# A nanobody against a DUF4154 protein

The binder covers a largely helical surface on a DUF4154 domain-containing protein from Pseudomonadales, where aromatic and aliphatic side chains lie among charged ones, with a strand alongside. Every structure and binding outcome here is computed, not measured.

The target, possibly one domain of the protein: MLRALVYTLGVLLSSLGYAEDEAQLKAAFVYNFTKYVTWPLATEQANGQLRVCVSGKGAYTDELSQLAGREVRTFRIEVVNLSMGDALDGCQVVYVTGEDVRKILPKTQDKAILTISDDPDFVERGGIIGLITEGRRIRFDINLGRAKASQLQISSRLLQLARRVE

The starting nanobody, which is the first running best: DVQLVESGGGLVQAGGSLGLSCAASGTIDFPLRYGWYRQAPGKQREMVATSTSSGRTYYADSAKGRFTISRDNAKNTVYLQMNSLKPEDTAVYYCNYRIFPLPDWDKNYWGQGTQVTVSS

Backbone model:
Amino acid sequence: MLRALVYTLGVLLSSLGYAEDEAQLKAAFVYNFTKYVTWPLATEQANGQLRVCVSGKGAYTDELSQLAGREVRTFRIEVVNLSMGDALDGCQVVYVTGEDVRKILPKTQDKAILTISDDPDFVERGGIIGLITEGRRIRFDINLGRAKASQLQISSRLLQLARRVE
Amino acid sequence: DVQLVESGGGLVQAGGSLGLSCAASGTIDFPLRYGWYRQAPGKQREMVATSTSSGRTYYADSAKGRFTISRDNAKNTVYLQMNSLKPEDTAVYYCNYRIFPLPDWDKNYWGQGTQVTVSS
Repeated sequence: MLRALVYTLGVLLSSLGYAEDEAQLKAAFVYNFTKYVTWPLATEQANGQLRVCVSGKGAYTDELSQLAGREVRTFRIEVVNLSMGDALDGCQVVYVTGEDVRKILPKTQDKAILTISDDPDFVERGGIIGLITEGRRIRFDINLGRAKASQLQISSRLLQLARRVE
Repeated sequence: DVQLVESGGGLVQAGGSLGLSCAASGTIDFPLRYGWYRQAPGKQREMVATSTSSGRTYYADSAKGRFTISRDNAKNTVYLQMNSLKPEDTAVYYCNYRIFPLPDWDKNYWGQGTQVTVSS
């Protein structure tokens, strides 16, 4: 086995695109967020699935698909790709970015859906969790008021880790 | 403050198997990535297997098909199952965690290492 292959695997985690490694870590953030957010009691008791609905295409969709089958409390995570015009009633989490934010975010407003994006100013536009890349760090902002309006409870432990809470 | 403790190393004949464990002794609130690295005498430390907390796994070519990384979330313990061991696998094996919010995303917690020796 060539020694270069060991360095190449380490390099593959970071070298073919800083954006790909970033996408991998953002997916880990999404998974962790689900551990600190509680949906309404009927939802927590009703089914065995926590549906993560993902809008768009990119490295992030591939990485978020890895959440499928993982467990959170009594949930088992299911990952689905949203199509134009899909109903959001089955979603517990919506990850949305780019042009789709304008189209999808308003449809979430009266539902118990945790909205997550890495788009700039996501929280200011009515999203719940905004991911922010600052150099070699990923941080996040939380709109607690929006979360409460959506009947979601966010653990104080997650709030303490946020860059900003409003 | 997190301390990582590896166990399960030892002497094994070629073709044999070993299971390594890495227990975290502190609170792990927000794990992002975990894995196993190894360092043979006179060589640089190299990745063996890693996993993101979202479930994506990566293996060095020398480990693929023989080694399996896993985690028990309830116990905050990471495992490396090593099968079909070869003398070339002889090294000190280190476990590693990347946990938010370390200052930079390239910062990690490391264990003290456990020796694996594979005799021919």

Numbering is sequential along each chain, not by an antibody scheme. All mutations are in the binder.

## 1. Position 54

Ser54 in CDR2 rests against target Ala27 and Leu67. Before serine 54 to leucine goes on the order sheet, does it hurt predicted binding?

Yes, severely. Leucine additionally reaches target Ala28, Tyr31 and Arg70, but binder Arg56 and Trp105 lose some packing. The site probably lacks room for it.

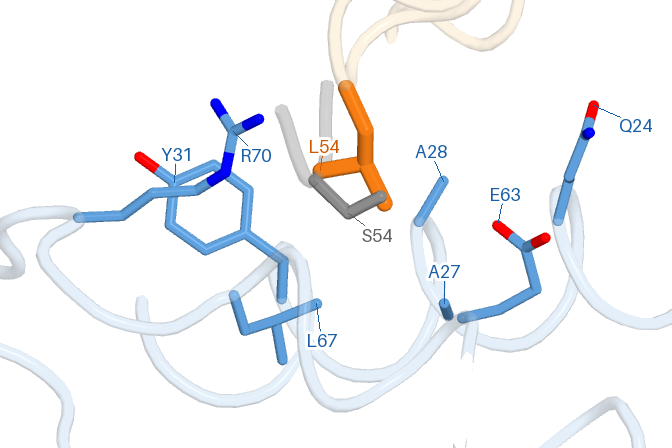
Serine 54 to leucine near target Ala27, Tyr31 and Leu67, with the old side chain gray, the new orange and the target blue. Dashes in these pictures mark polar contacts in a single prediction; only those that persist from model to model count as bonds in the text.

## 2. Positions 50, 56 and 100

Thr50 has no steady contact, Arg56 forms a salt bridge with target Glu63, and Phe100 lies against target Phe29, Arg139, Phe140 and Leu161. Is the predicted effect of threonine 50 to leucine, arginine 56 to tyrosine and phenylalanine 100 to isoleucine positive, negative or null?

Strongly negative, with no reliable placement of the binder. Losing the charge pair or the aromatic packing could each be responsible.

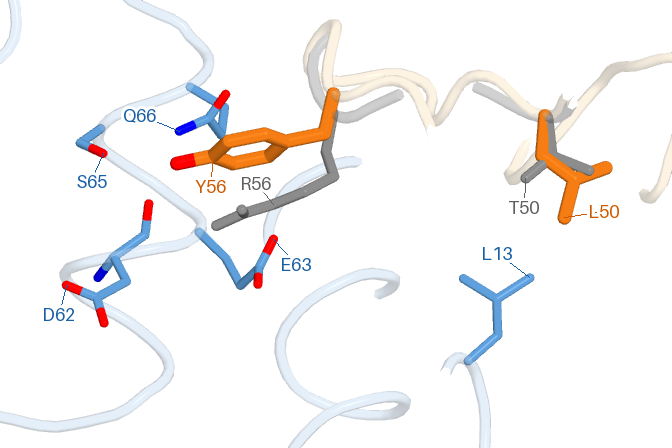
Arginine 56 to tyrosine and threonine 50 to leucine, overlaid on the earlier pose near target Glu63 and Gln66.

## 3. Positions 33, 56 and 58

Arg33 and Arg56 pair with target Asp21 and Glu63 respectively, while Arg33 and Tyr58 hydrogen-bond to target Gln24. Do arginine 33 to glycine, arginine 56 to glutamine and tyrosine 58 to arginine make a better or worse binder?

A much worse one, by prediction. Gly33 loses contact, Gln56 hydrogen-bonds to Glu63, and Arg58 takes over Asp21. These substitutes apparently cannot match the original network.

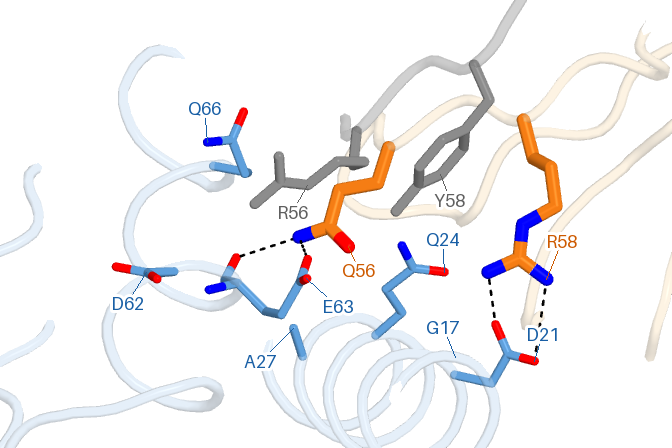
Arginine 56 to glutamine and tyrosine 58 to arginine near target Asp21, Gln24 and Glu63.

## 4. Positions 31 and 53

Pro31 and Ser53 make backbone hydrogen bonds to target Asn32 and Arg70 respectively. With proline 31 to serine and serine 53 to glutamine, would the modelled binder hold more firmly?

No, far less firmly, and its position becomes uncertain. Removing proline may loosen CDR1, or glutamine may crowd CDR2.

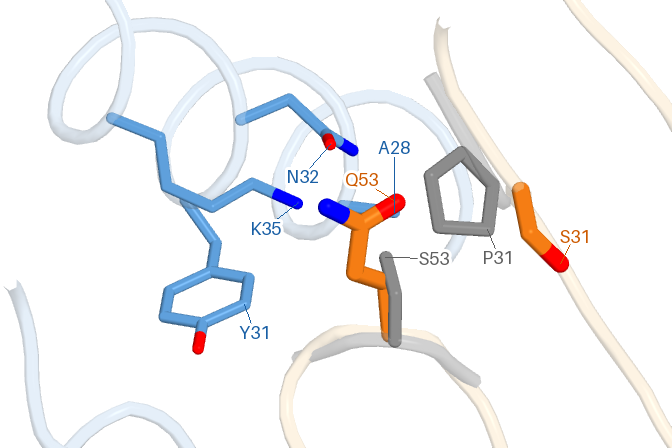
Serine 53 to glutamine and proline 31 to serine, overlaid on the earlier pose near target Tyr31 and Asn32.

## 5. Positions 29, 54 and 58

Asp29 bonds to target Tyr36 and Arg157, Ser54 touches target Ala27 and Leu67, and Tyr58 bonds to target Gln24. How do aspartate 29 to alanine, serine 54 to threonine and tyrosine 58 to phenylalanine look for binding?

Very poor in the prediction, which yields no dependable complex. Branched threonine may fit badly, but the lost polar groups could also contribute.

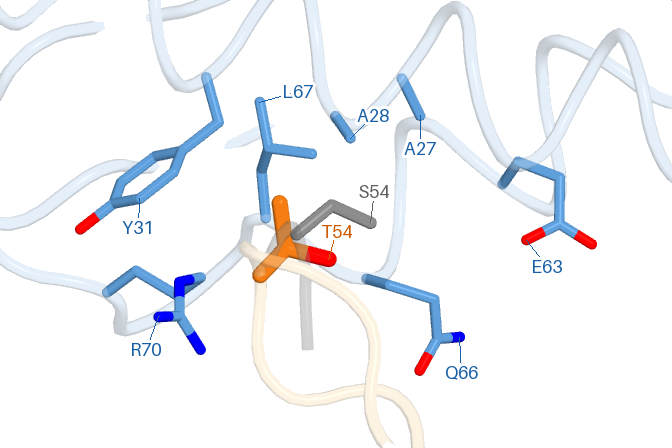
Serine 54 to threonine, overlaid on the earlier pose near target Ala27 and Leu67.

## 6. Positions 53 and 108

Ser53 bonds through its backbone to target Arg70, while Asn108 has no lasting contact. Do serine 53 to glycine and asparagine 108 to aspartate hurt predicted binding?

Yes, badly. The Arg70 bond survives, but the binder shifts and its Phe30 leaves target Phe29, Phe33 and Leu158. Losing that hydrophobic seat is a likely cost, whichever mutation causes it.

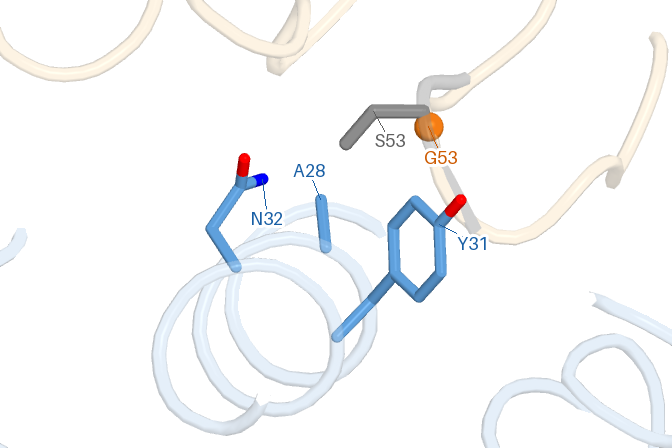
Serine 53 to glycine near target Ala28, Tyr31 and Asn32.

## 7. Positions 30 and 32

Phe30 nestles among target Phe29, Asn32, Phe33, Leu158 and Leu161, and Leu32 covers target Leu25, Ala28 and Phe29. What is the expected effect on affinity of phenylalanine 30 to leucine and leucine 32 to arginine?

Sharply negative, with no credible docking. The mutant removes a ring and brings charge to a nonpolar patch, both plausible penalties.

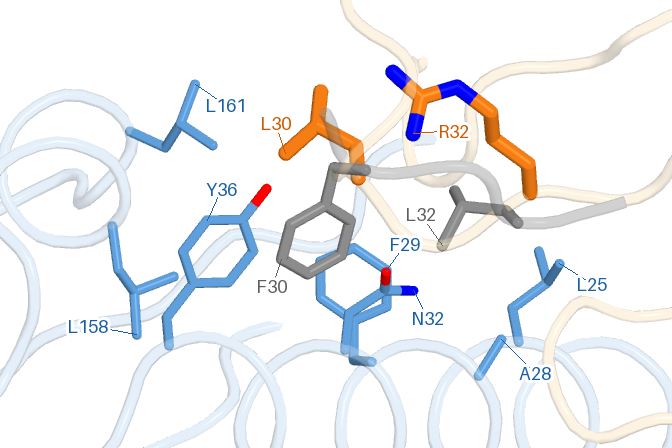
Phenylalanine 30 to leucine and leucine 32 to arginine, overlaid on the earlier pose near target Phe29 and Leu161.

## 8. Positions 53 and 104

Ser53 bonds to target Arg70, and Asp104 grazes target Arg136 and Arg137. Do serine 53 to lysine and aspartate 104 to glutamine give a better or worse binder?

A far worse one is predicted, with no settled pose. Both make the binder more positive near target arginines, which may be unfavorable.

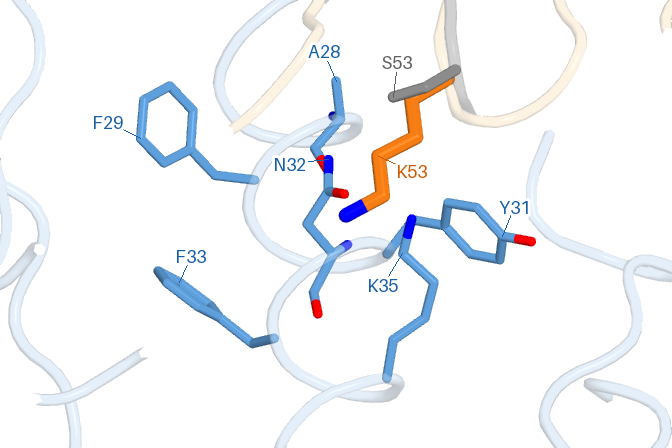
Serine 53 to lysine, overlaid on the earlier pose near target Tyr31, Asn32 and Lys35.

## 9. Positions 54 and 98

Ser54 meets target Ala27 and Leu67, and Arg98 in CDR3 brushes target Leu25. Would serine 54 to alanine and arginine 98 to tyrosine tighten the modelled grip?

Yes, and this mutant becomes the running best. Ala54 touches Ala27, and Tyr98 still only brushes Leu25. The contacts do not explain the gain.

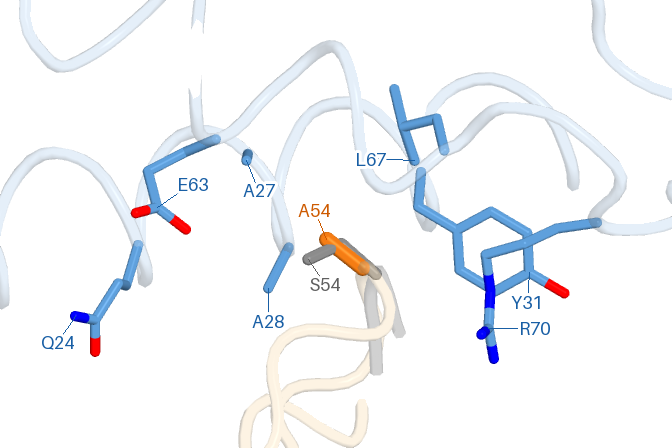
Serine 54 to alanine near target Ala27 and Leu67.

## 10. Positions 58 and 105

Tyr58 bonds to target Gln24, and Trp105 now lies on target Leu25, Arg137 and Ile138. How do tyrosine 58 to isoleucine and tryptophan 105 to glutamine look?

Promising: predicted binding improves, and both are kept. Ile58 hardly reaches Gln24, Gln105 has no steady partner, and the pose shifts. Shedding bulk may let the binder settle differently, though lost contacts alone explain no gain.

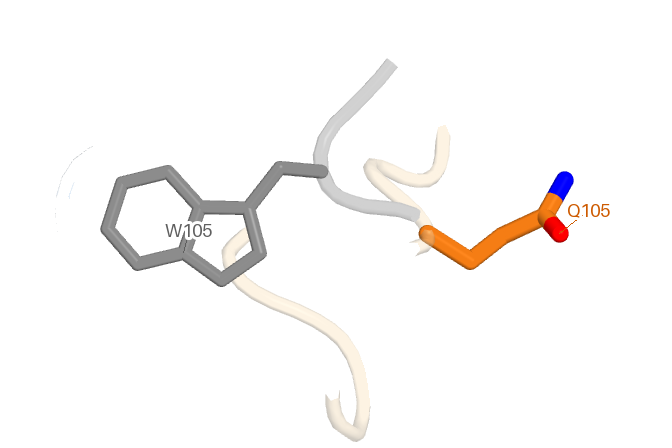
Tryptophan 105 to glutamine, with the old binder laid on the new pose and no target residue close enough to draw.

## 11. Positions 29, 56 and 98

Asp29 bonds to target Tyr36, Arg56 pairs with target Glu63, and Tyr98 has no consistent contact. Do aspartate 29 to isoleucine, arginine 56 to lysine and tyrosine 98 to glutamine hurt predicted binding?

Yes, greatly. Ile29 trades the Tyr36 bond for packing against target Arg157, Lys56 keeps the salt bridge, and Gln98 remains unengaged. Preserving the charge at 56 is not enough here, but no single culprit emerges.

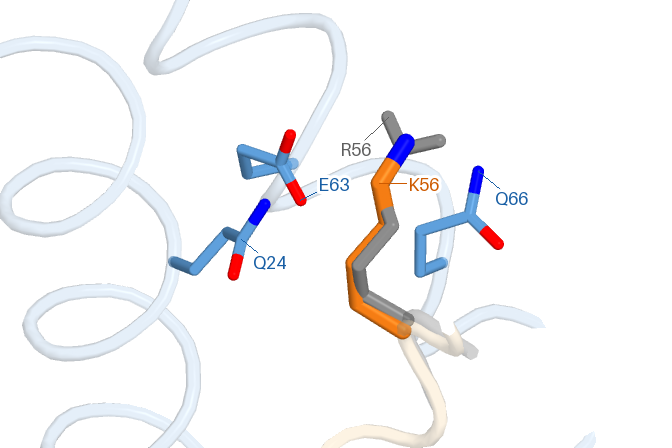
Arginine 56 to lysine near target Gln24, Glu63 and Gln66.

## 12. Positions 32, 58 and 102

Leu32 covers target Ala28 and Phe29, while Ile58 and Leu102 skim target Gln24 and Leu161 respectively. Is the computed effect of leucine 32 to phenylalanine, isoleucine 58 to serine and leucine 102 to tryptophan positive, negative or null?

Heavily negative, leaving no trustworthy pose. The larger rings may overfill the interface.

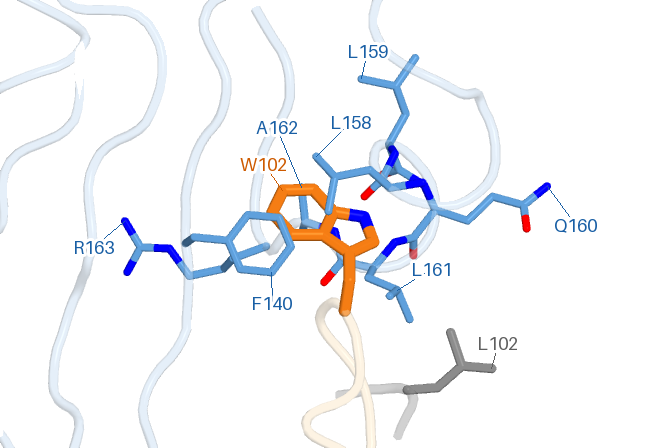
Leucine 102 to tryptophan, overlaid on the earlier pose near target Phe140, Leu161 and Arg163.

## 13. Position 102

Leu102 makes only glancing contact with target Leu161. Does leucine 102 to aspartate make a better or worse binder?

A better one by prediction, and it is carried forward. Aspartate stays marginal, but binder Ser53 and Ala54 draw closer to target Ala28 and Leu67, while binder Phe100 leaves target Arg139. Negative charge may suit this arginine-rich region, although Asp102 forms no salt bridge.

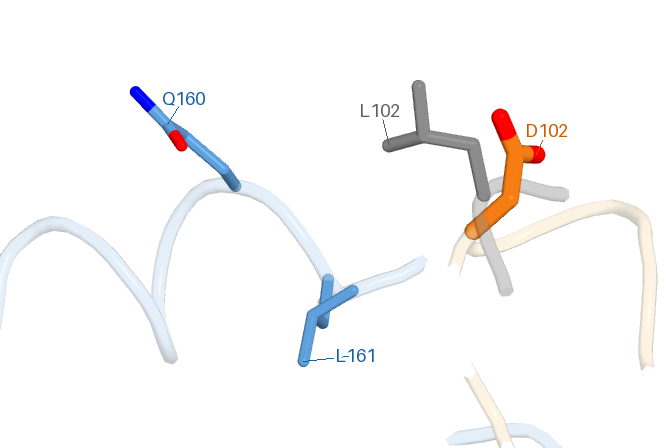
Leucine 102 to aspartate near target Gln160 and Leu161.

## 14. Positions 29, 101 and 104

Asp29 engages target Tyr36 and Arg157, Pro101 grazes target Leu161, and Asp104 bonds to target Arg137 and Arg139. With aspartate 29 to leucine, proline 101 to tyrosine and aspartate 104 to serine, would the modelled binder hold more firmly?

Yes, and all three join the running best. Leu29 and Ser104 give up salt bridges but make backbone bonds to Tyr36 and Arg137, and Tyr101 stays peripheral. Binder Phe100 gains target Leu161 and binder Pro103 gains target Arg163, so better CDR3 packing may be the reason.

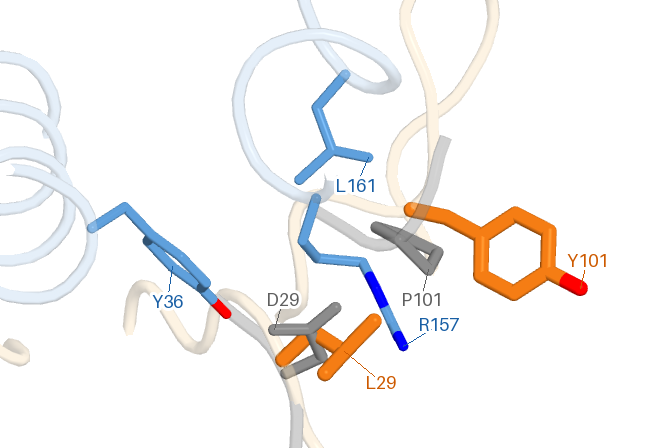
Aspartate 29 to leucine and proline 101 to tyrosine near target Tyr36, Arg157 and Leu161.

## 15. Positions 53 and 104

Ser53 contacts target Ala28 and Arg70, and Ser104 bonds to target Arg137. How do serine 53 to glutamine and serine 104 to glycine look?

Poor: predicted binding deteriorates. Gly104 keeps its backbone bond, but Gln53 loses Arg70 and binder Pro103 leaves target Arg163. Either loss could account for it.

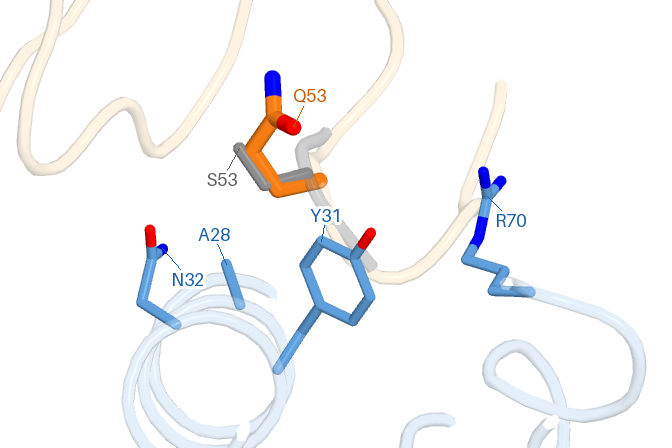
Serine 53 to glutamine near target Ala28 and Arg70.

## 16. Positions 30 and 106

Phe30 sits among target Phe29, Phe33, Leu158 and Leu161, and Asp106 leans on target Arg137. Do phenylalanine 30 to threonine and aspartate 106 to tyrosine hurt predicted binding?

Yes, drastically, and no convincing complex forms. Threonine probably cannot fill the hydrophobic pocket, though Tyr106 may share the blame.

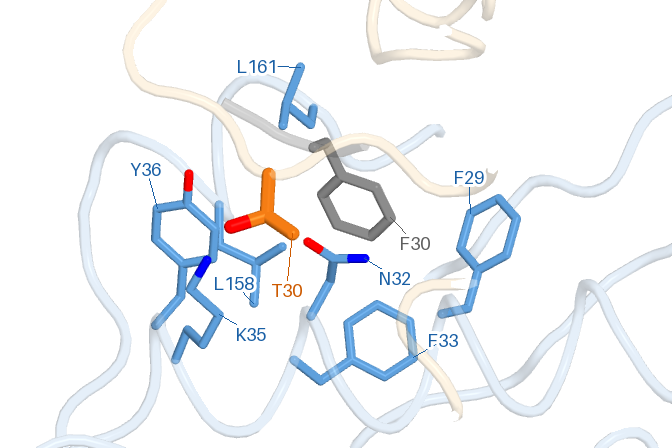
Phenylalanine 30 to threonine, overlaid on the earlier pose near target Phe29, Phe33 and Leu158.

## 17. Positions 29 and 54

Leu29 contacts target Tyr36 and Arg157, and Ala54 touches target Ala27 and Leu67. Is the predicted effect of leucine 29 to aspartate and alanine 54 to serine positive, negative or null?

Essentially null, so the running best stands. Asp29 regains the Arg157 salt bridge, and Ser54 adds a backbone bond to Leu67. Unless these reversions cancel, the earlier gains likely came from the mutations accompanying Leu29 and Ala54.

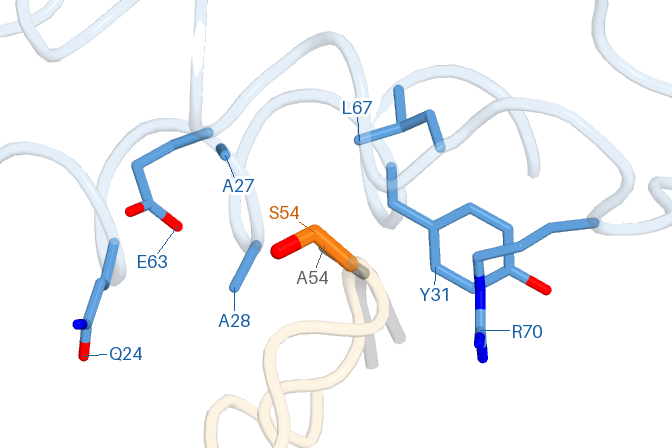
Alanine 54 to serine near target Ala27 and Leu67.

## What this target wants

The best design is mutant 14, which carries the mutations from 9, 10, 13 and 14 and is predicted to bind far better than the start.

Its sequence: DVQLVESGGGLVQAGGSLGLSCAASGTILFPLRYGWYRQAPGKQREMVATSTSAGRTIYADSAKGRFTISRDNAKNTVYLQMNSLKPEDTAVYYCNYYIFYDPSQDKNYWGQGTQVTVSS

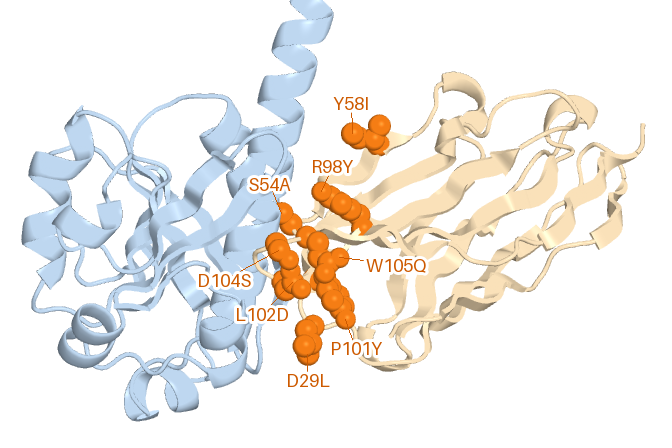
The final complex, with the target pale blue, the binder pale orange and the changed side chains as orange spheres.

Most mutations came in groups, so individual preferences are inferences. The predictions favor a hydrophobic center, with binder Phe30, Leu32 and Phe100 around target Phe29, and both rings reaching target Leu161. At the rim they favor keeping binder Arg33 and Arg56 opposite target Asp21 and Glu63, along with the backbone bonds from binder Pro31 and Ser53 to target Asn32 and Arg70.

Binder position 54 appears to need something small, alanine or serine, while 29 accepts leucine or aspartate. Aspartate is favored over leucine at 102, and the large rings at 58 and 105 appear dispensable. The predictions argue against shrinking Phe30 or Phe100, adding charge or bulk at 32, replacing Ser53 and enlarging 54, where extra contacts came with much weaker modelled binding.